# Mutating a minibinder against a bacterial toxin 43 domain

The target is a bacterial toxin 43 domain-containing protein from Pseudomonadota.

Target sequence: MNAGTSSTKALENFSPKRGSVEYIFDPNTSTLIVGNGRWTHSPLAASIKADTGSVVGGMFSRGSNGAMSTNEASGHFWRNWTPEVRQQFNQMMRSRGFDHLHHEGM

Starting binder sequence: DPVRSVEAMGKLVPLPDGRYRLKLMLFVLDPNGDPDYAVMVKIPESRRFRPGRRYRLHERVRYRDPNGRDREANVDVDVVAPPN

In silico complex, binder last:
Amino acid sequence: MNAGTSSTKALENFSPKRGSVEYIFDPNTSTLIVGNGRWTHSPLAASIKADTGSVVGGMFSRGSNGAMSTNEASGHFWRNWTPEVRQQFNQMMRSRGFDHLHHEGM
Amino acid sequence: DPVRSVEAMGKLVPLPDGRYRLKLMLFVLDPNGDPDYAVMVKIPESRRFRPGRRYRLHERVRYRDPNGRDREANVDVDVVAPPN
Repeated sequence: MNAGTSSTKALENFSPKRGSVEYIFDPNTSTLIVGNGRWTHSPLAASIKADTGSVVGGMFSRGSNGAMSTNEASGHFWRNWTPEVRQQFNQMMRSRGFDHLHHEGM
Repeated sequence: DPVRSVEAMGKLVPLPDGRYRLKLMLFVLDPNGDPDYAVMVKIPESRRFRPGRRYRLHERVRYRDPNGRDREANVDVDVVAPPN
């Protein structure tokens, strides 16, 4: 069973069926995976073999106007966020062409 | 229903008028004490604090769990009012 999606093309039109889904970002590899709503953060991170001491995550959603929203709400990984990782995440998302992202940091 | 442990982290966000808004991250634990889920809550009321001072706030917060049920928790957070 697929844990989620990492490709830019798949994410361009992805919208969770209801509410939000978990996502994981591994700053060591700049790898993003957005879950399909069936996986919590820990198994989603494992699916990309991310180091639990550095991996970050949160919830991903998409508004009615197509704007992407992310936050940092992960019970396992919230402590791993730093200003530097947040900047790296935002730069990675912009490099994929996601200009309408709103990221809510703590 | 068994009482869930809820831990919280808080931040005071300065506003242009010299007031602050409280932002919370709630960490809801399962009955074994392991992390279950997290919820970000923005408290809409602006409040006055002395800039640069530390406060321990006691908050009664409502949130929605992942199953769509409304929940309530009492949390304590330590925050600092940043200069503004």

All structures and binding outcomes described here are computed by a model, and none has been measured.

## 1. P35R and K42Y

The first mutant combines P35R, in a binder loop, with K42Y, in strand 3, and underperforms the starting design in silico. The model cannot place either protein on the target with confidence, so there are no contacts to explain the difference. The starting design remains the running best.

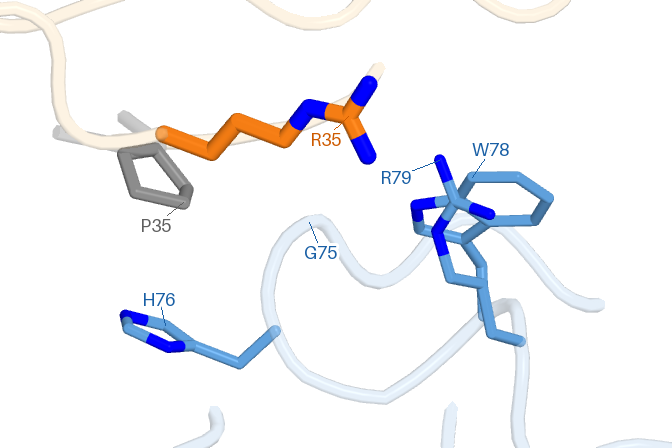
P35R near target G75, H76, W78 and R79, with the old side chain in gray, the new one in orange and target residues in blue. Here and below, any dashes link polar atoms that lie close in one sampled model; some don't hold up in repeat predictions, and the text doesn't count them.

## 2. M9L and M25L

With M9L in strand 1 and M25L in strand 2, predicted affinity falls. Both mutations exchange a flexible methionine for a shorter, branched side chain while staying hydrophobic. The binding pose remains uncertain, and neither is kept.

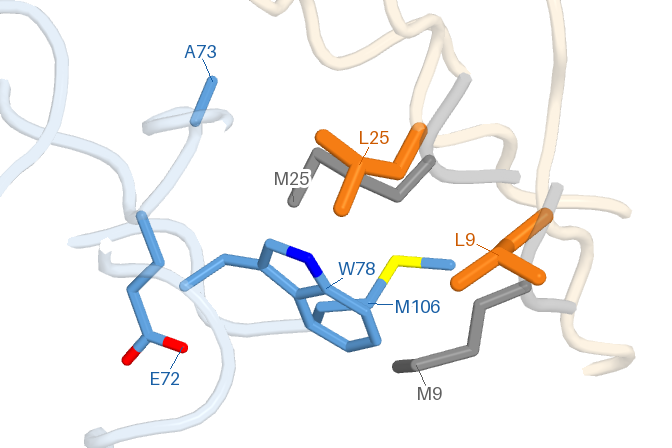
M9L and M25L with target E72, A73, W78 and M106.

## 3. K23R and M40Q

K23R in strand 2 and M40Q in strand 3 are together predicted to diminish binding. The first preserves a positive charge, and the second makes a hydrophobic position polar. Again no dependable pose emerges to show which matters, and the starting design stands.

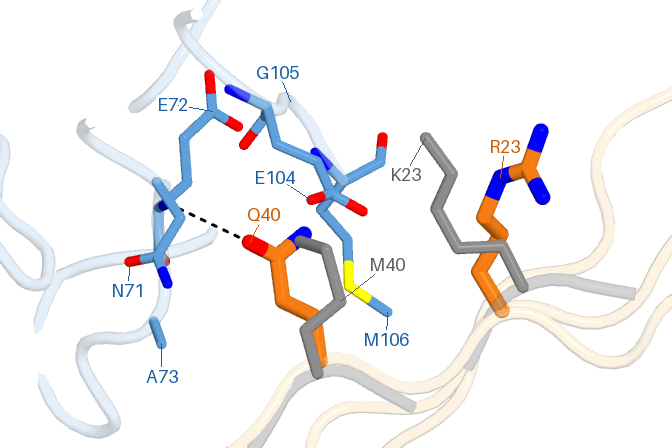
K23R and M40Q beside target N71 to A73 and E104 to M106.

## 4. P35L, A38L and M40S

This mutant pairs P35L in the loop with A38L and M40S in strand 3, and predicted binding is reduced. Adding two leucines while shrinking the methionine leaves the binder's placement unresolved, so the cause is unclear. All three are discarded.

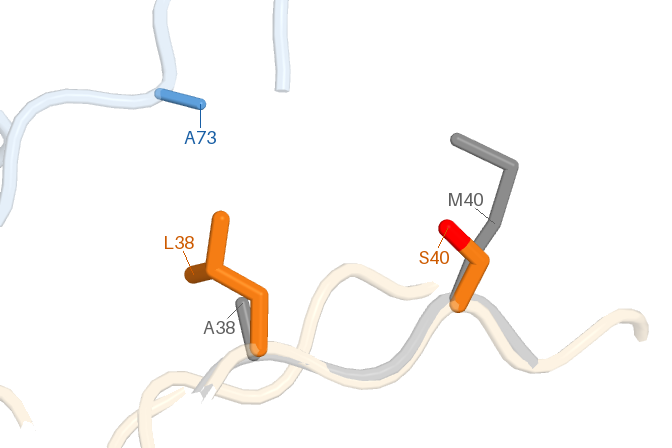
A38L and M40S near target A73, with the old binder laid onto the new pose.

## 5. P66K and N67P

When P66K and N67P are introduced into another binder loop, the modelled interface improves. A credible pose now appears, in which binder K66 forms a salt bridge with target E22, while P67 makes no lasting contact. The charge pair may help anchor the binder, and the relocated proline may shape the loop, but their effects cannot be separated. This mutant becomes the running best.

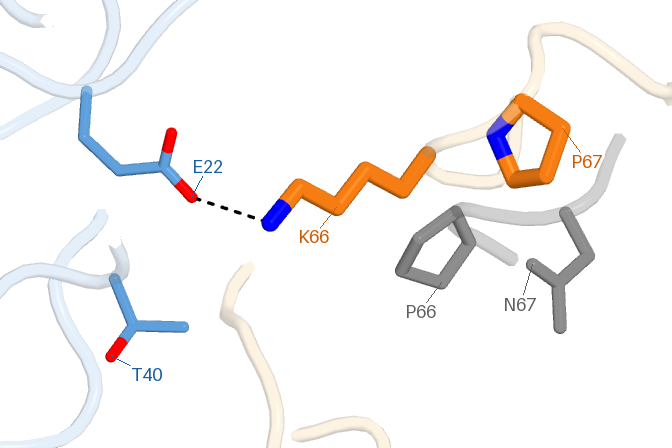
P66K and N67P with target E22 and T40.

## 6. F27H, A38P and K66I

Combining F27H in strand 2 with A38P and K66I makes predicted affinity fall steeply. In the running best, binder F27 rests against target G75 and W78, A38 lies against target A73 and S74, and K66 pairs with target E22. The mutant has no reliable pose. A more polar ring, a proline within a strand and a lost charge could each contribute, and none is retained.

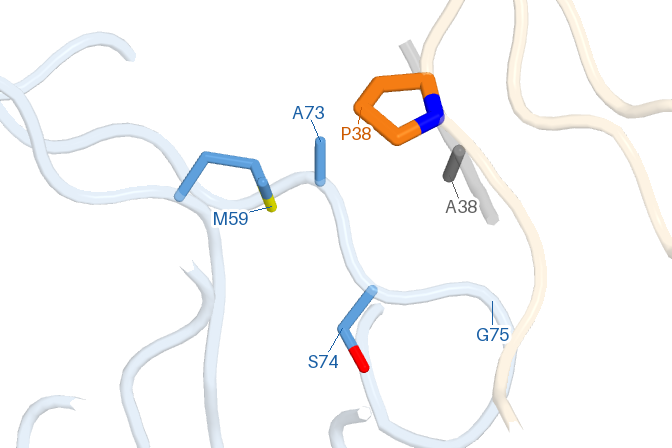
A38P beside target M59, A73, S74 and G75.

## 7. G10A and V80T

G10A in strand 1 and V80T in strand 5 leave predicted binding essentially unchanged. Binder G10 only grazes target M106, and alanine makes no persistent contact there. Position 80 does not engage the target with either side chain. Both appear peripheral, and the running best stays as it is.

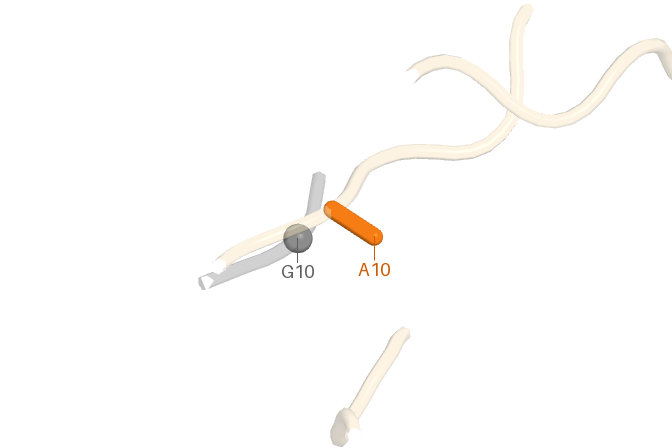
G10A, with no target residue close enough to be drawn.

## 8. M9V, A38D and E45L

M9V, A38D and the loop mutation E45L are together predicted to boost binding greatly. Binder D38 keeps alanine's contacts with target A73 and S74 and adds hydrogen bonds to target H41 and the backbone of G75. Its short carboxylate side chain seems well suited to these nearby donors. Binder V9 retains methionine's contact with target W78 but gives up M106, while position 45 has no regular contact before or after.

Elsewhere, binder F27 gains target S74, and K66 now lies against target G37 and hydrogen-bonds to its backbone. Binder M40 loses target E72 and A73. The aspartate offers the clearest chemical explanation, although it is not tested alone. All three mutations enter the running best.

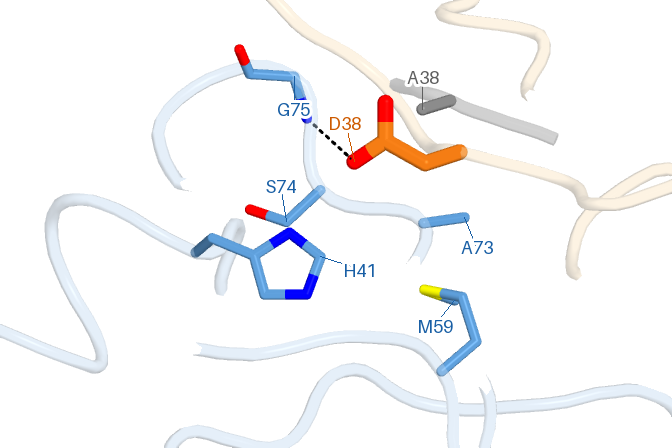
A38D among target H41, M59, A73, S74 and G75.

## 9. V9M and P67N

With V9M and P67N, which restore two starting residues, the modelled interface deteriorates sharply. Beforehand, binder V9 sits against target W78 and P67 brushes target R18 and G19. Afterwards, the pose is uncertain. Methionine at position 9 is compatible with a defined pose in mutant 5, so the loss may involve loop flexibility or the changed surroundings, but the contacts do not settle this. V9 and P67 stay.

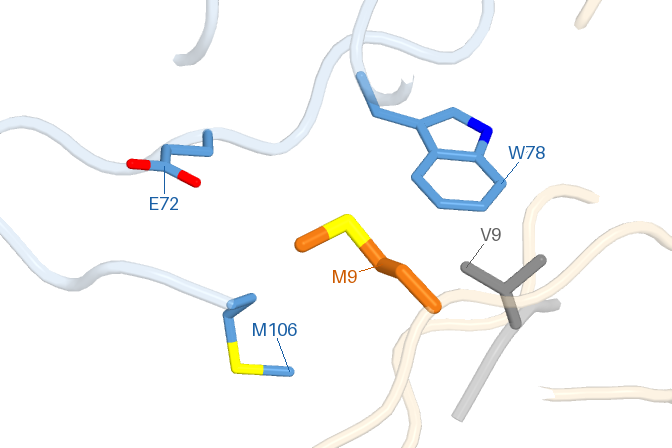
V9M near target E72, W78 and M106.

## 10. M40L, K42D and K66P

The mutant carrying M40L, K42D and K66P underperforms by a wide margin in silico. In the running best, binder M40 touches target N71 and E104, and K42 forms a salt bridge with that glutamate. Binder K66 bonds to target E22 and G37 and shares a backbone hydrogen bond with target S20. Proline has neither lysine's charge nor a backbone NH, which may help explain why the model can no longer position the binder. The other two mutations could also contribute, and the set is dropped.

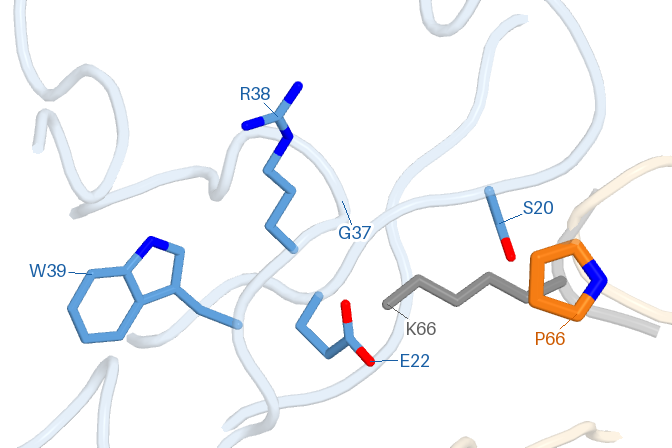
K66P with target S20, E22 and G37 to W39, the mutant laid onto the earlier design's pose.

## 11. K42D and P67D

Under K42D and P67D, predicted binding is about the same. Binder D42 replaces the salt bridge to target E104 with a close approach of like charges, while D67 turns a glancing contact into a salt bridge with target R18. Binder P35 gains target G75, but K66 loses its links to target E22 and G37.

Gains and losses may roughly cancel. The result also suggests that K42D alone does not account for the outcome of mutant 10. Neither mutation is carried forward.

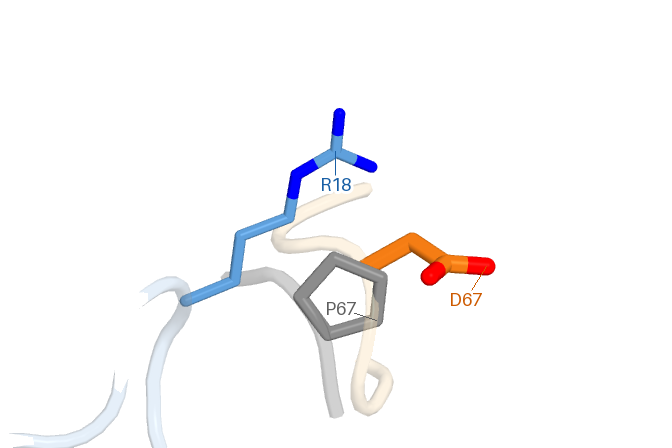
P67D beside target R18.

## 12. K11L, F27L and P35N

K11L in strand 1, together with F27L and P35N, greatly reduces predicted binding. In the running best, binder K11 lies along target M106 and hydrogen-bonds to its backbone, F27 covers target S74, G75 and W78, and P35 skims target T40 and H76. The mutant has no well-defined pose. Leucine can supply neither lysine's side-chain hydrogen bond nor phenylalanine's flat aromatic face, so either loss may matter. The running best is retained.

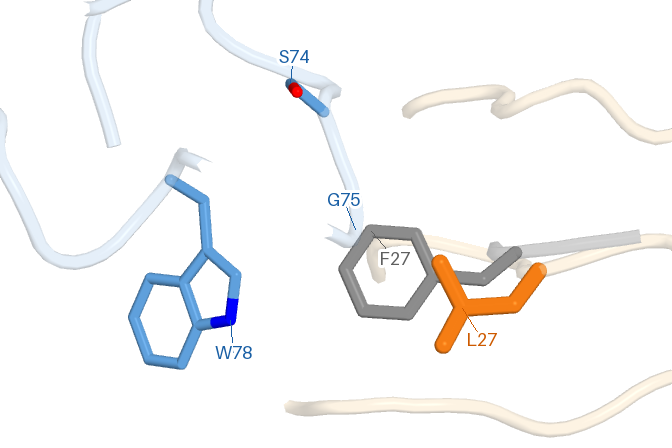
F27L with target S74, G75 and W78.

## 13. F27Y and G68A

Predicted affinity falls markedly with F27Y and the strand 5 mutation G68A. Binder Y27 fails to maintain phenylalanine's contacts with target S74, G75 and W78, and K23 loses target M106. Binder A68 does reach target R18, where glycine made no lasting contact.

The site around binder position 27 may favor a fully nonpolar ring of phenylalanine's size, which would also fit the histidine and leucine mutants. Removing a glycine could nevertheless strain the backbone. Both mutations are set aside.

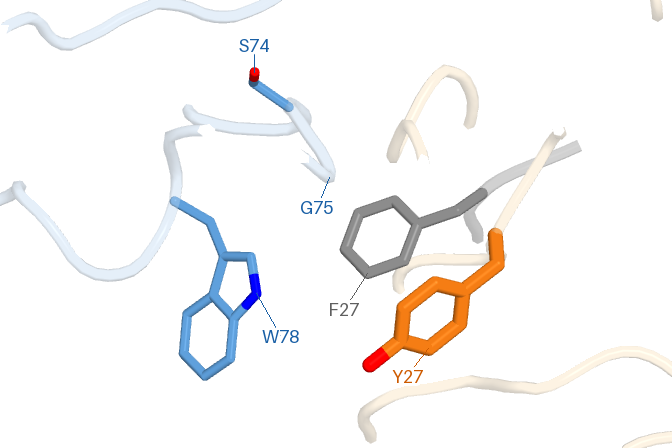
F27Y with target S74, G75 and W78.

## 14. G10R and K66A

After G10R and K66A, the modelled interface deteriorates substantially. Binder A66 preserves the backbone hydrogen bond with target S20 but loses the interactions with target E22 and G37. Binder R10 finds no consistent partner in place of glycine's faint contact with target M106.

Binder K11 and K23 also lose packing against target M106, while A8, V9 and M25 gain target W78, M106 and E72, respectively. Both the missing lysine and this rearrangement may be costly, and the mutant is not kept.

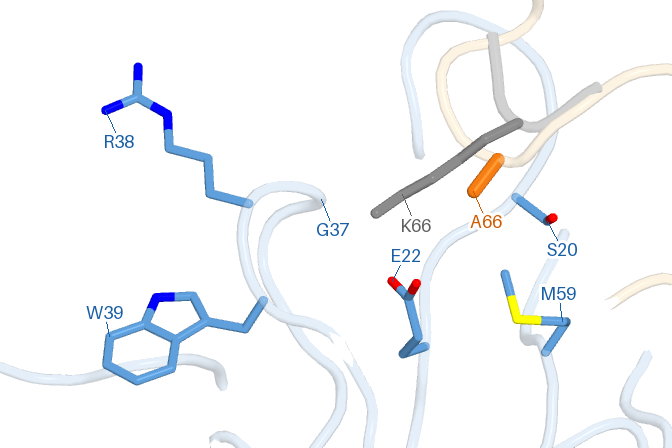
K66A among target S20, E22, G37 to W39 and M59.

## 15. M40R and P67E

M40R and P67E are predicted to diminish binding severely. The contacts of binder M40 with target N71 and E104, and the light touch of P67 on target R18 and G19, give way to an unresolved pose. Arginine might be expected to suit target E104, and glutamate to suit target R18, but nearby opposite charges do not guarantee a fit. The running best is unchanged.

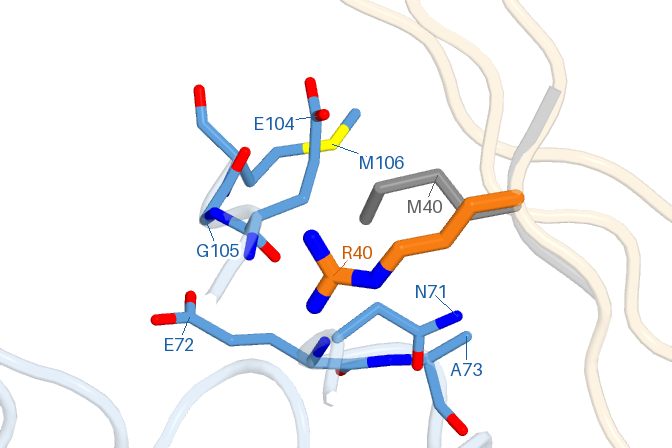
M40R near target N71 to A73 and E104 to M106, the mutant laid onto the earlier design's pose.

## 16. P35F and K42N

With P35F and K42N, predicted affinity rises. Where binder P35 only skims target T40 and H76, F35 settles against target G75 and H76. A broad ring plausibly suits the exposed backbone of a glycine and the histidine beside it. Binder N42 trades lysine's salt bridge and packing for a hydrogen bond to the same target residue, E104, so a positive charge appears dispensable here. The gain belongs to the pair, and this mutant becomes the running best.

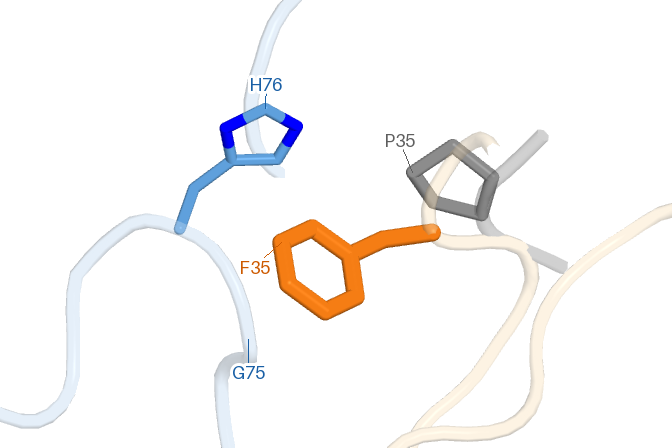
P35F beside target G75 and H76.

## 17. M25I and M40V

The mutant with M25I and M40V underperforms heavily in silico. In the running best, binder M25 spans target A73, W78 and M106, and M40 reaches target N71, E104 and M106. With the shorter, β-branched replacements, the model finds no trustworthy pose. Methionine's length and flexibility may be needed to fill these spaces, consistent with the other substitutions at both positions. Neither mutation is kept.

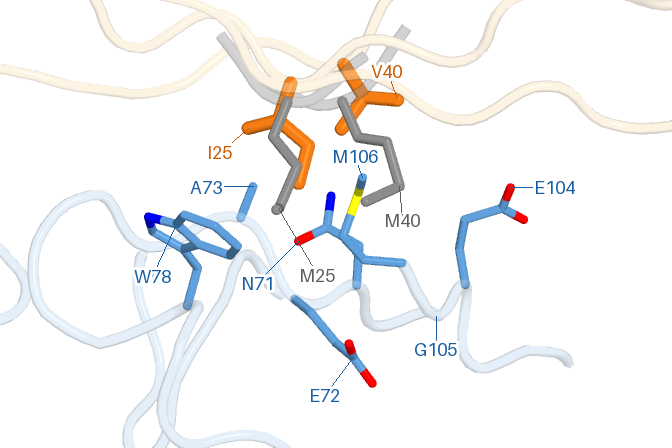
M25I and M40V with target N71 to A73, W78 and E104 to M106.

## The final design and what the target favors

The best design overall is mutant 16, which carries M9V, P35F, A38D, K42N, E45L, P66K and N67P. It far outperforms the starting design in silico, and its interface is predicted with confidence.

Final binder sequence: DPVRSVEAVGKLVPLPDGRYRLKLMLFVLDPNGDFDYDVMVNIPLSRRFRPGRRYRLHERVRYRDKPGRDREANVDVDVVAPPN

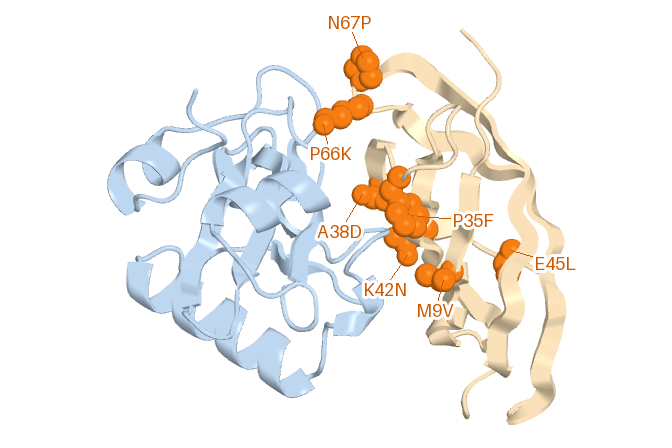
The final complex, with the target in pale blue, the binder in pale orange and side chains that differ from the start as orange spheres.

The predictions favor a hydrophobic binder surface over target A73 to W78 and M106. Binder V9, M25 and F27 gather around target W78, F35 covers target G75 and H76, and M40 reaches target N71, E104 and M106.

Polar side chains complete the modelled interface. A short acidic residue at binder position 38 hydrogen-bonds to target H41 and G75. Binder K11 and K23 bond to the backbones of target M106 and G105, respectively, and K23 also forms a salt bridge with target E104, for which a neutral hydrogen-bond donor seems sufficient at binder position 42. Lysine at binder position 66 engages target E22 and G37, with proline or possibly aspartate following it.

The predictions argue against replacing binder F27, M25, M40 or K66, even with similar residues, and against relying on nearby opposite charges without regard to fit. Because every mutant changes several residues, these preferences are inferences from combinations rather than isolated effects.